# Reshaping an antibody against Flowering-promoting factor 1

The starting design is an antibody Fv that sits on loops and neighbouring strands of its target, Flowering-promoting factor 1.

Target sequence: MSGVWTFKNGVMRLVENPQGETSSRKKALVHLPSGEVVSSYSMLEEILTGLGWERYYGRDPDLFQFHKRSSIDLISLPGDFSKFNSVHMYDIVIKNPNIFHVRDT

Starting design: VH: EVQLVESGGGLVQPGGSLRLSCAASGFTISSYFIHWVRQAPGKGLEWVASIDSSRGNTYYADSVKGRFTISADTSKNTAYLQMNSLRAEDTAVYYCAREGDSSDPLQAGFFDYWGQGTLVTVSS VL: DIQMTQSPSSLSASVGDRVTITCRASQSIFLNLAWYQQKPGKAPKLLIYSALSLQSGVPSRFSGSRSGTDFTLTISSLQPEDFATYYCQQFNGRTNTHTFGQGTKVEIK

This is the structural model for those sequences.
């Protein structure tokens, strides 16, 4: 449900684990303009809203999701920030070029 | 094969009550949202109510809140619409519909299978 | 509440014509829009889900598109069996409610 969603051949599809092999190192998402680690969904929402993302409300109330008015992109995150992992972080990087970076902690 | 069969429609006086049934086959209703959608003679479609029996949530159009109750009996694979305090404007064909898989954000809120409908006539 | 404005209310066209039907949402709804076909005395049939996706078994002459809050159903080459009324329908995930457009009756000349 949460994960990387891409639009392909007229259908939105969940991409299987884009990392391939499981990474054992803990990752952090860095907001490059501020230099700060994204430490909460409140912080992340503020940043994404400033970039033109809007909250998306689907059928699963346990998800934390965003879309853009100008595109078909969907960011789909677990509702619990403790489950926010590198898969979600890399998706955010790809969908917001030059804004975020993933680093080891 | 996915099927939905409505029953229980008929003629009723204003202020009366009626219960509609939606018997499902080819899928388990606890895995899908089930909806009632109505259509007054010569008019468009109007969503009435929804049930997510897996989470126990129900939702209603403002026009029927407090008068109609949607429910499900998962052991009978059947959804129900209890209609109380019926009014002339409730006269319609009532369809039962299944929502597509709710785990897919692109399939949320869209009705992929419909029953044949059952007519409810509320006449003074 | 999200209002859906569907236009036109009716149209007449010839076999082979390109036909377009439009729905406008009063607020951003992302892709939460579906298109249905209904023939007299029959239940509606899903054509397009998620604004852009063709339902299985629906002919490829049907397509959906989106520009912001404007959604369009296109029939690229109208066939005699396409005589029907068409409805758009939106889902509002904030309130868990649904709204249909008023309908468009397509008549074949």
């Amino acid at each position: 449900m949460s994960g990387v969603w891409t639009f392909k051949n007229g259908v939105m599809r969940l991409v299987e684990n884009p990392q391939g092999e499981t990474s054992s190192r803990k990752k952090a998402l860095v907001h490059l303009p501020s230099g700060e680690v994204v430490s909460s969904y409140s912080m992340l929402e503020e940043i994404l809203t400033g970039l033109g993302w809007e909250r998306y409300y689907g059928r699963d109330p346990d998800l934390f999701q965003f879309h853009k008015r100008s595109s078909i992109d969907l960011i789909s995150l677990p509702g619990d920030f403790s489950k926010f992992n590198s898969v979600h972080m890399y998706d955010i990087v790809i969908k917001n070029p030059n804004i975020f970076h993933v680093r080891d902690t | 094969e996915v099927q939905l069969v409505e029953s229980g429609g008929g003629l009723v006086q204003p202020g009366g009550s009626l219960r509609l049934s939606c018997a499902a086959s080819g899928f388990t209703i606890s895995s899908y949202f089930i909806h009632w959608v109505r259509q007054a003679p010569g008019k468009g479609l109007e969503w009435v109510a929804s049930i997510d029996s897996s989470r126990g949530n129900t939702y209603y159009a403002d026009s029927v809140k407090g008068r109609f109750t949607i429910s499900a009996d998962t052991s009978k694979n059947t959804a129900y619409l209890q209609m109380n305090s019926l009014r002339a404007e409730d006269t319609a064909v009532y369809y039962c519909a299944r929502e597509g898989d709710s785990s897919d954000p692109l399939q949320a809120g869209f009705f992929d299978y419909w029953g044949q409908g059952t007519l409810v006539t509320v006449s003074s | 509440d999200i209002q859906m404005t569907q236009s036109p209310s009716s149209l007449s066209a010839s076999v082979g014509d390109r036909v377009t039907i439009t729905c406008r949402a009063s607020q951003s709804i992302f892709l939460n829009l579906a298109w249905y076909q209904q023939k007299p005395g029959k239940a509606p049939k899903l054509l397009i889900y998620s604004a852009l996706s063709l339902q299985s078994g629906v002919p490829s002459r049907f397509s959906g598109s989106r520009s912001g809050t404007d959604f369009t159903l296109t029939i690229s080459s109208l066939q005699p069996e396409d005589f029907a009324t068409y409805y758009c329908q939106q889902f509002n995930g904030r309130t868990n409610t649904h709204t249909f457009g008023q309908g468009t009756k397509v008549e074949i000349k």

Numbering runs sequentially along each chain. Binder residues carry VH or VL, and all others are the target's. VH Glu99 forms a salt bridge with Arg59, VH Pro105 and VH Leu106 meet Trp5 and Met12 respectively, and VL Phe30 nestles among Tyr56, His67, Ile72, Asp73 and Leu74.

All structures and binding outcomes here are computed, not measured. Each round alters the best design so far, called the reference.

1. Would VH serine 103 to asparagine with VL phenylalanine 30 to leucine be expected to raise or lower binding? Lower it, sharply. VH Ser103 only grazes the target, while VL Phe30 is well surrounded. Losing that ring is the likelier cause, though the variant has no reliable pose to confirm it.

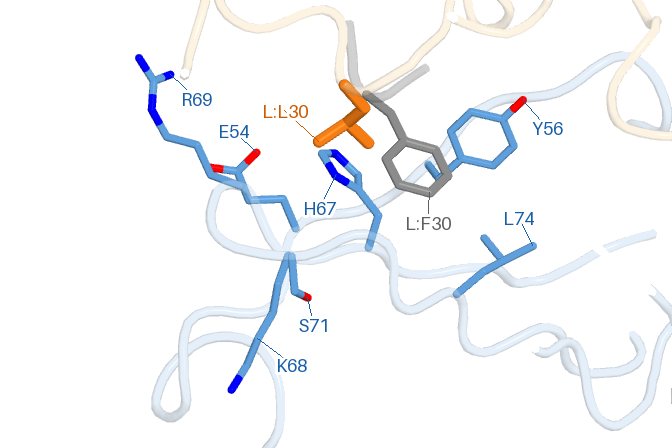
VL phenylalanine 30 to leucine, overlaid on the earlier pose near Tyr56 and His67, with the old side chain gray, the new orange and target residues blue. These views use one predicted model apiece and draw its polar contacts as dashes; the text follows the consensus of the predictions, so the two can differ.

2. Do VH glutamate 99 to serine, proline 105 to phenylalanine and alanine 108 to phenylalanine, plus VL phenylalanine 30 to tryptophan, tighten predicted binding? No, it is far looser, with no dependable pose. The Arg59 salt bridge becomes impossible, and the larger rings may crowd existing contacts.

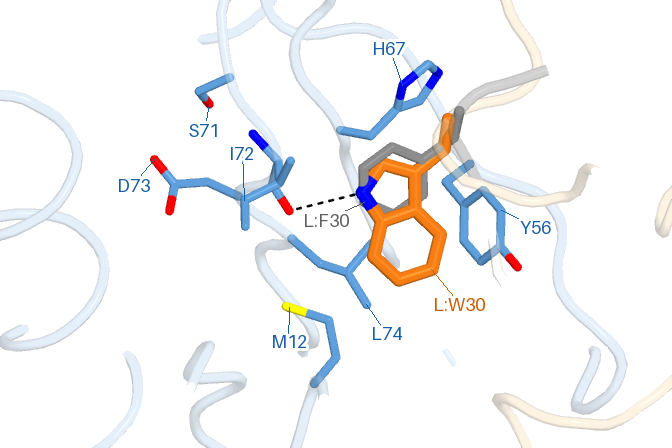
VL phenylalanine 30 to tryptophan beside Tyr56, His67 and Leu74.

3. Does modelled binding get worse or better with VH serine 102 to glutamate, serine 103 to tyrosine and alanine 108 to tryptophan, plus VL arginine 94 to phenylalanine? Much worse. VH Ala108 lies against Arg59, where tryptophan may not fit, but the variant's placement is uncertain.

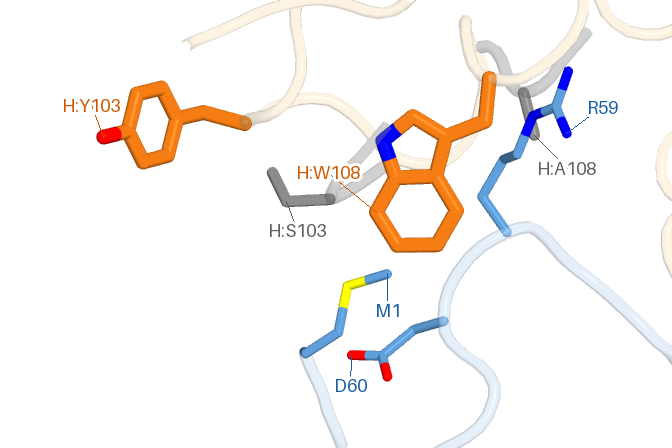
VH alanine 108 to tryptophan and serine 103 to tyrosine, overlaid on the earlier pose near Met1 and Arg59.

4. True or false: VH phenylalanine 33 to methionine and glycine 100 to phenylalanine weaken binding? False; the prediction barely shifts, and the reference stays. Methionine, also hydrophobic, takes over the ring's contact with Arg59, while VH position 100 has no lasting target contact either way.

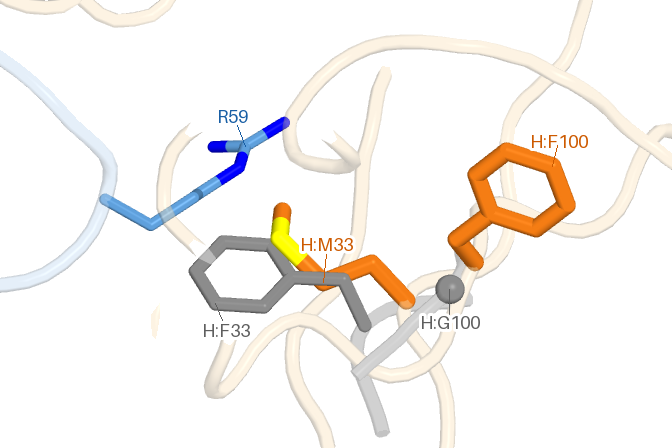
VH phenylalanine 33 to methionine and glycine 100 to phenylalanine, shown with Arg59.

5. Is the design with VH leucine 106 to phenylalanine and VL arginine 94 to leucine worse at binding? No, it is predicted to be better, and becomes the reference. VH Phe106 keeps Met12 and reaches Trp5 and Leu74, plausibly filling a hydrophobic patch. VL Leu94 still rests on Tyr57 but sheds a positive charge. Either change could help.

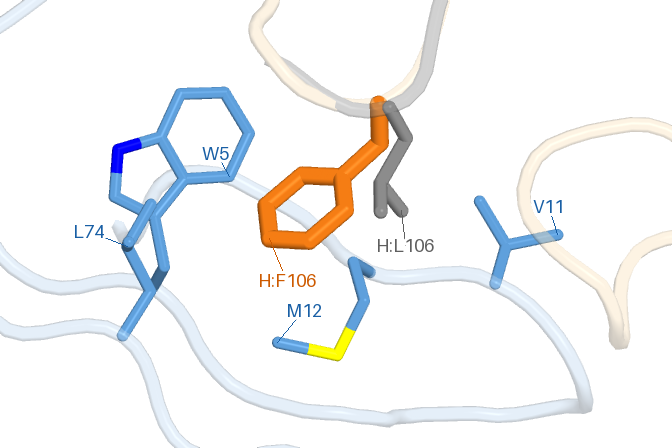
VH leucine 106 to phenylalanine among Trp5, Met12 and Leu74.

6. Would VH arginine 55 to histidine, with VL phenylalanine 30 to tyrosine, phenylalanine 91 to glutamine and glycine 93 to glutamine, raise or lower predicted binding? Lower it, greatly. VL Phe91's ring leans on Arg59 and may be missed, but without a trustworthy pose the blame cannot be assigned.

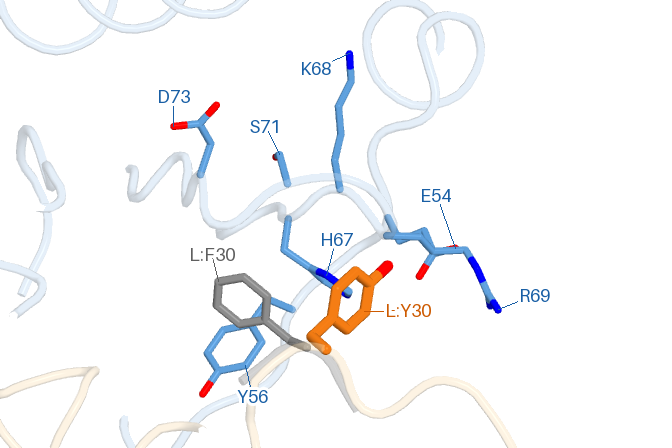
VL phenylalanine 30 to tyrosine, overlaid on the earlier pose near Tyr56 and His67.

7. Does the design with VH glutamine 107 to lysine and VL asparagine 96 to aspartate bind more tightly? Yes, in the prediction, and both changes carry forward. At VL position 96, a hydrogen bond to Arg59 becomes a salt bridge. That charge pairing is the likelier explanation, since neither residue at VH position 107 steadily touches the target.

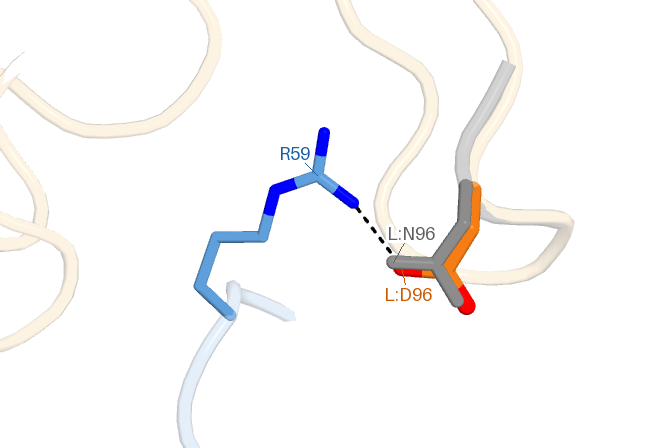
VL asparagine 96 to aspartate beside Arg59.

8. Does computed binding get worse or better with VL tyrosine 49 to lysine and glycine 93 to glutamine? Worse. VL position 49 loses a faint touch on Val11. VL Gln93 lies against Tyr56 and Tyr57 and hydrogen-bonds to the latter's backbone, where glycine only brushes the target. These contacts do not explain the decline.

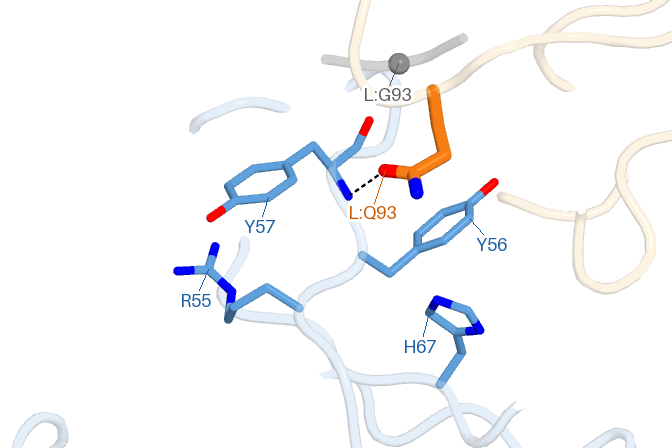
VL glycine 93 to glutamine beside Tyr56 and Tyr57.

9. True or false: VH aspartate 52 to serine and aspartate 104 to asparagine, with VL phenylalanine 30 to tyrosine and asparagine 32 to serine, weaken binding? False; predicted binding strengthens, giving a new reference. VL Tyr30 keeps most of the ring's contacts and hydrogen-bonds to Ile72's backbone. The smaller VL Ser32 retains a hydrogen bond to Tyr56, VH Asn104 stays on Trp5, and VH position 52 remains unengaged. Elsewhere, VL Gly93 gains a backbone hydrogen bond with Tyr57. The added bonds may help, but no change is isolated.

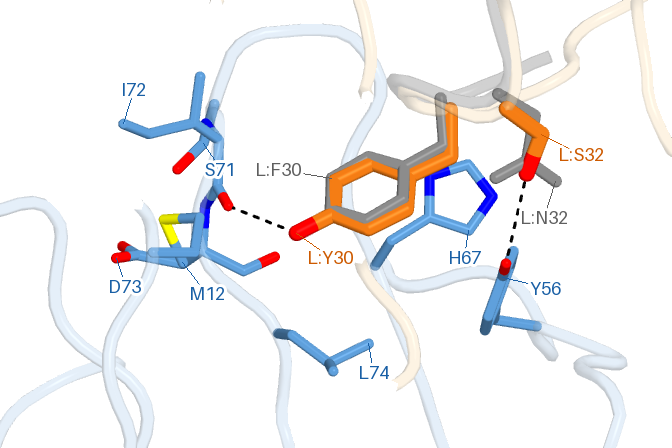
VL phenylalanine 30 to tyrosine and asparagine 32 to serine near Tyr56 and Ile72.

10. Is binding worse with VH glutamate 99 to threonine, asparagine 104 to isoleucine and proline 105 to leucine, plus VL glycine 93 to proline? Yes, far worse in the model, which finds no convincing pose. Threonine cannot form the Arg59 salt bridge, and proline may distort the backbone that meets Tyr57.

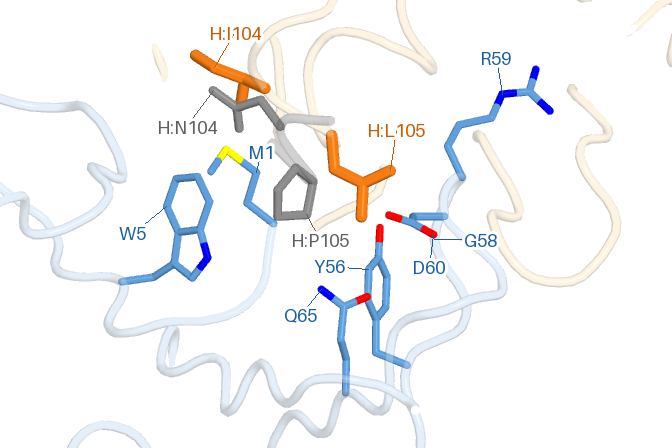
VH proline 105 to leucine and asparagine 104 to isoleucine, overlaid on the earlier pose near Trp5 and Tyr56.

11. Would VH tyrosine 59 to glycine and serine 102 to lysine be expected to raise or lower binding? Lower it, steeply. Both positions lose touch with Arg59, although the tyrosine's contact is only faint. Lysine may be repelled by the arginine, and glycine may loosen its own loop.

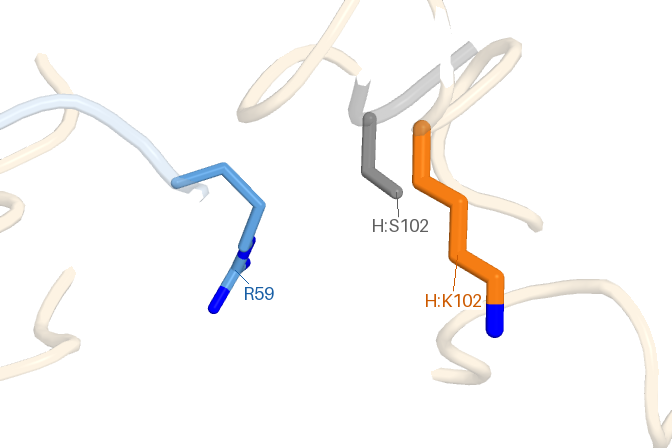
VH serine 102 to lysine, shown with Arg59.

12. Do VH phenylalanine 106 to tyrosine and VL leucine 94 to arginine tighten predicted binding? No, it is much weaker. VH Tyr106 keeps Met12 but trades Trp5 and Leu74 for Val11, suggesting that a hydroxyl suits this patch poorly. The restored VL Arg94 still meets Tyr57, though its charge may also cost something.

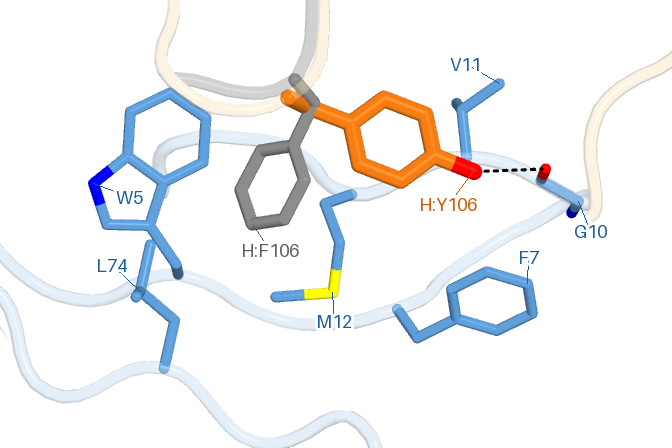
VH phenylalanine 106 to tyrosine near Trp5, Val11, Met12 and Leu74.

13. Does modelled binding get worse or better with VL tyrosine 49 to lysine and glycine 93 to serine? Far worse, with no settled pose. Glycine's flexibility may enable the backbone bond to Tyr57. However, round 8 includes the same lysine, which could contribute to both losses.

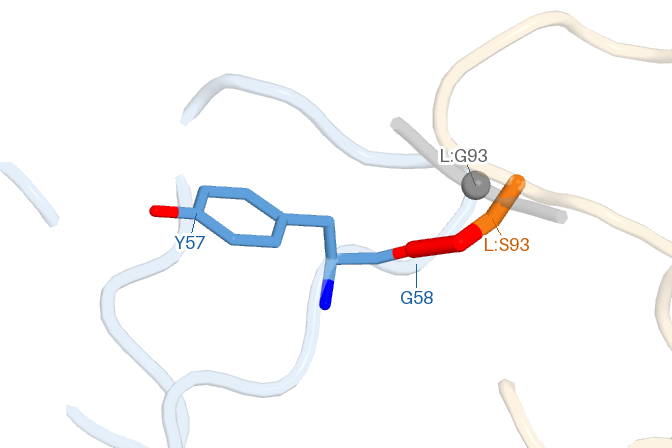
VL glycine 93 to serine beside Tyr57 and Gly58.

14. True or false: VH histidine 35 to glutamine and phenylalanine 106 to tyrosine, with VL tyrosine 30 to glutamine and phenylalanine 91 to tyrosine, weaken binding? True, by a large predicted margin. Glutamine probably cannot replace VL Tyr30's broad ring against Tyr56 and His67, though the pose is too uncertain to tell.

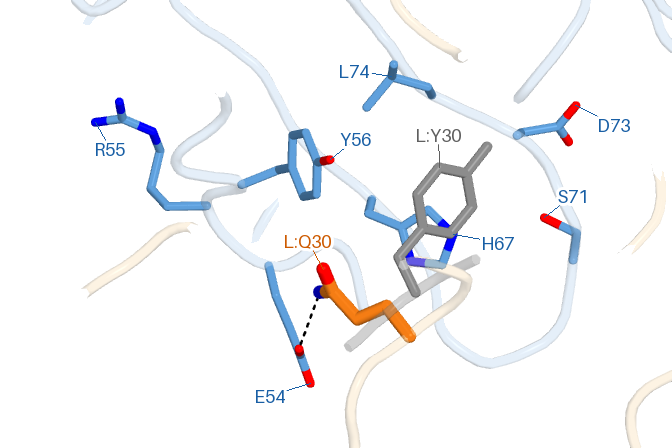
VL tyrosine 30 to glutamine near Tyr56, His67 and Leu74.

15. Is binding worse with VH glutamate 99 to tryptophan and serine 102 to tyrosine, plus VL serine 28 to tryptophan and aspartate 96 to tyrosine? Yes, it is predicted to be far worse. Both acidic partners of Arg59 disappear, a plausible cause. The binder sits differently, with VL position 28 leaving Glu54 for Glu46 and VL Tyr96 meeting Tyr57 and Pro61.

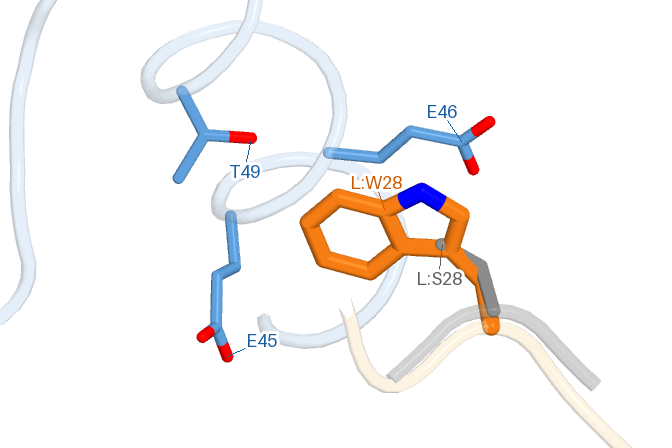
VL serine 28 to tryptophan near Glu45, Glu46 and Thr49, with the old binder overlaid on the new pose.

16. Would VH phenylalanine 33 to leucine with VL glycine 93 to leucine raise or lower computed binding? Lower it, heavily, and no credible pose emerges. Branched leucine may cover Arg59 less well than VH Phe33 does, or disturb the backbone pairing of VL position 93 with Tyr57.

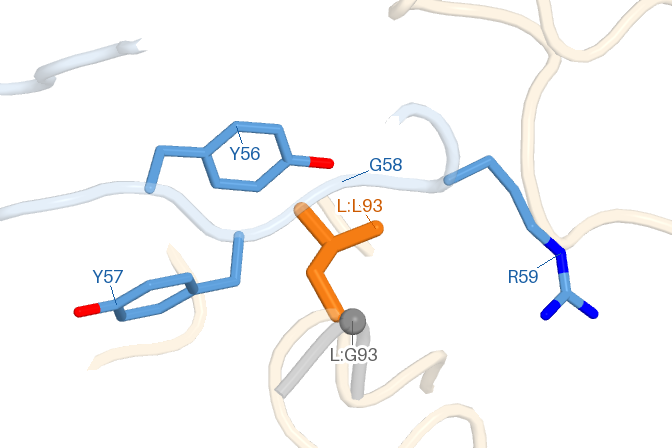
VL glycine 93 to leucine, overlaid on the earlier pose near Tyr57 and Gly58.

17. Do VH serine 103 to aspartate and phenylalanine 106 to tyrosine, with VL tyrosine 30 to phenylalanine and serine 53 to threonine, tighten predicted binding? No, it is far looser. VH position 103 loses its hydrogen bond to Met1's backbone, as VL positions 30 and 53 do with Ile72 and Gly10. VH Tyr106 retains only Leu74. These losses probably add up.

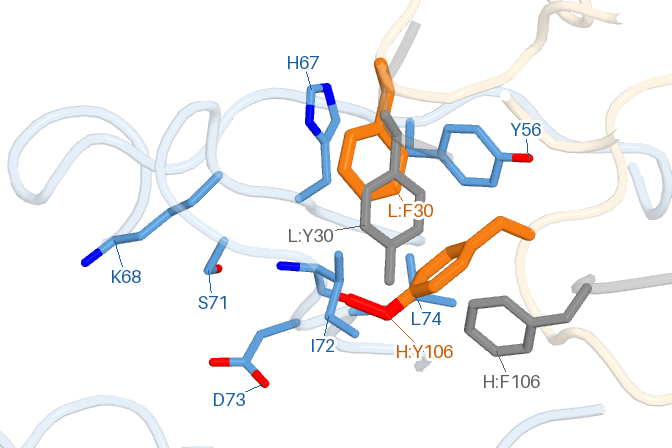
VL tyrosine 30 to phenylalanine and VH phenylalanine 106 to tyrosine near Tyr56, Ile72 and Leu74.

The best design is the one from round 9, which also carries the changes from rounds 5 and 7. It is predicted to bind far better than the start, with moderate confidence in its interface.

Final design: VH: EVQLVESGGGLVQPGGSLRLSCAASGFTISSYFIHWVRQAPGKGLEWVASISSSRGNTYYADSVKGRFTISADTSKNTAYLQMNSLRAEDTAVYYCAREGDSSNPFKAGFFDYWGQGTLVTVSS VL: DIQMTQSPSSLSASVGDRVTITCRASQSIYLSLAWYQQKPGKAPKLLIYSALSLQSGVPSRFSGSRSGTDFTLTISSLQPEDFATYYCQQFNGLTDTHTFGQGTKVEIK

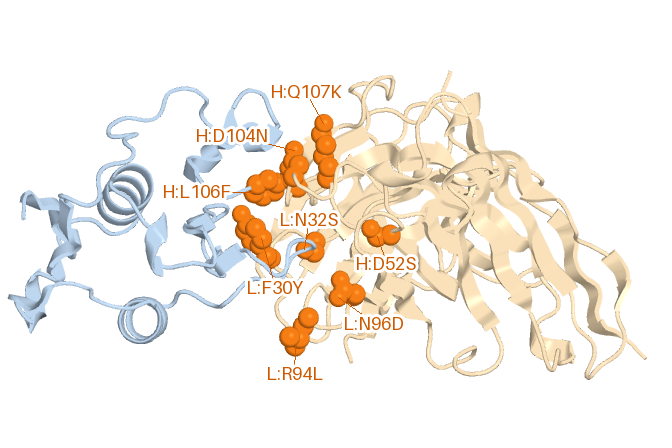
The final complex, with the target pale blue, the binder pale orange and side chains that differ from the start as orange spheres.

Because the changes come in groups, what this target wants at each position is an inference. Around Arg59, the predictions favor acids at VH 99 and VL 96, small residues at VH 102 and VH 108, and hydrophobic cover from VL Phe91 and VH Phe33, where methionine also seems tolerated. They favor phenylalanine at VH 106 for Trp5, Met12 and Leu74, with VH Pro105 alongside. VL 30 appears to need an aromatic ring, with tyrosine adding a bond to Ile72, while VL Gly93 and VL Leu94 suit Tyr57.

The predictions disfavor designs that remove the acids around Arg59, put lysine at VH 102 or VL 49, add a hydroxyl at VH 106, or give VL 93 a side chain.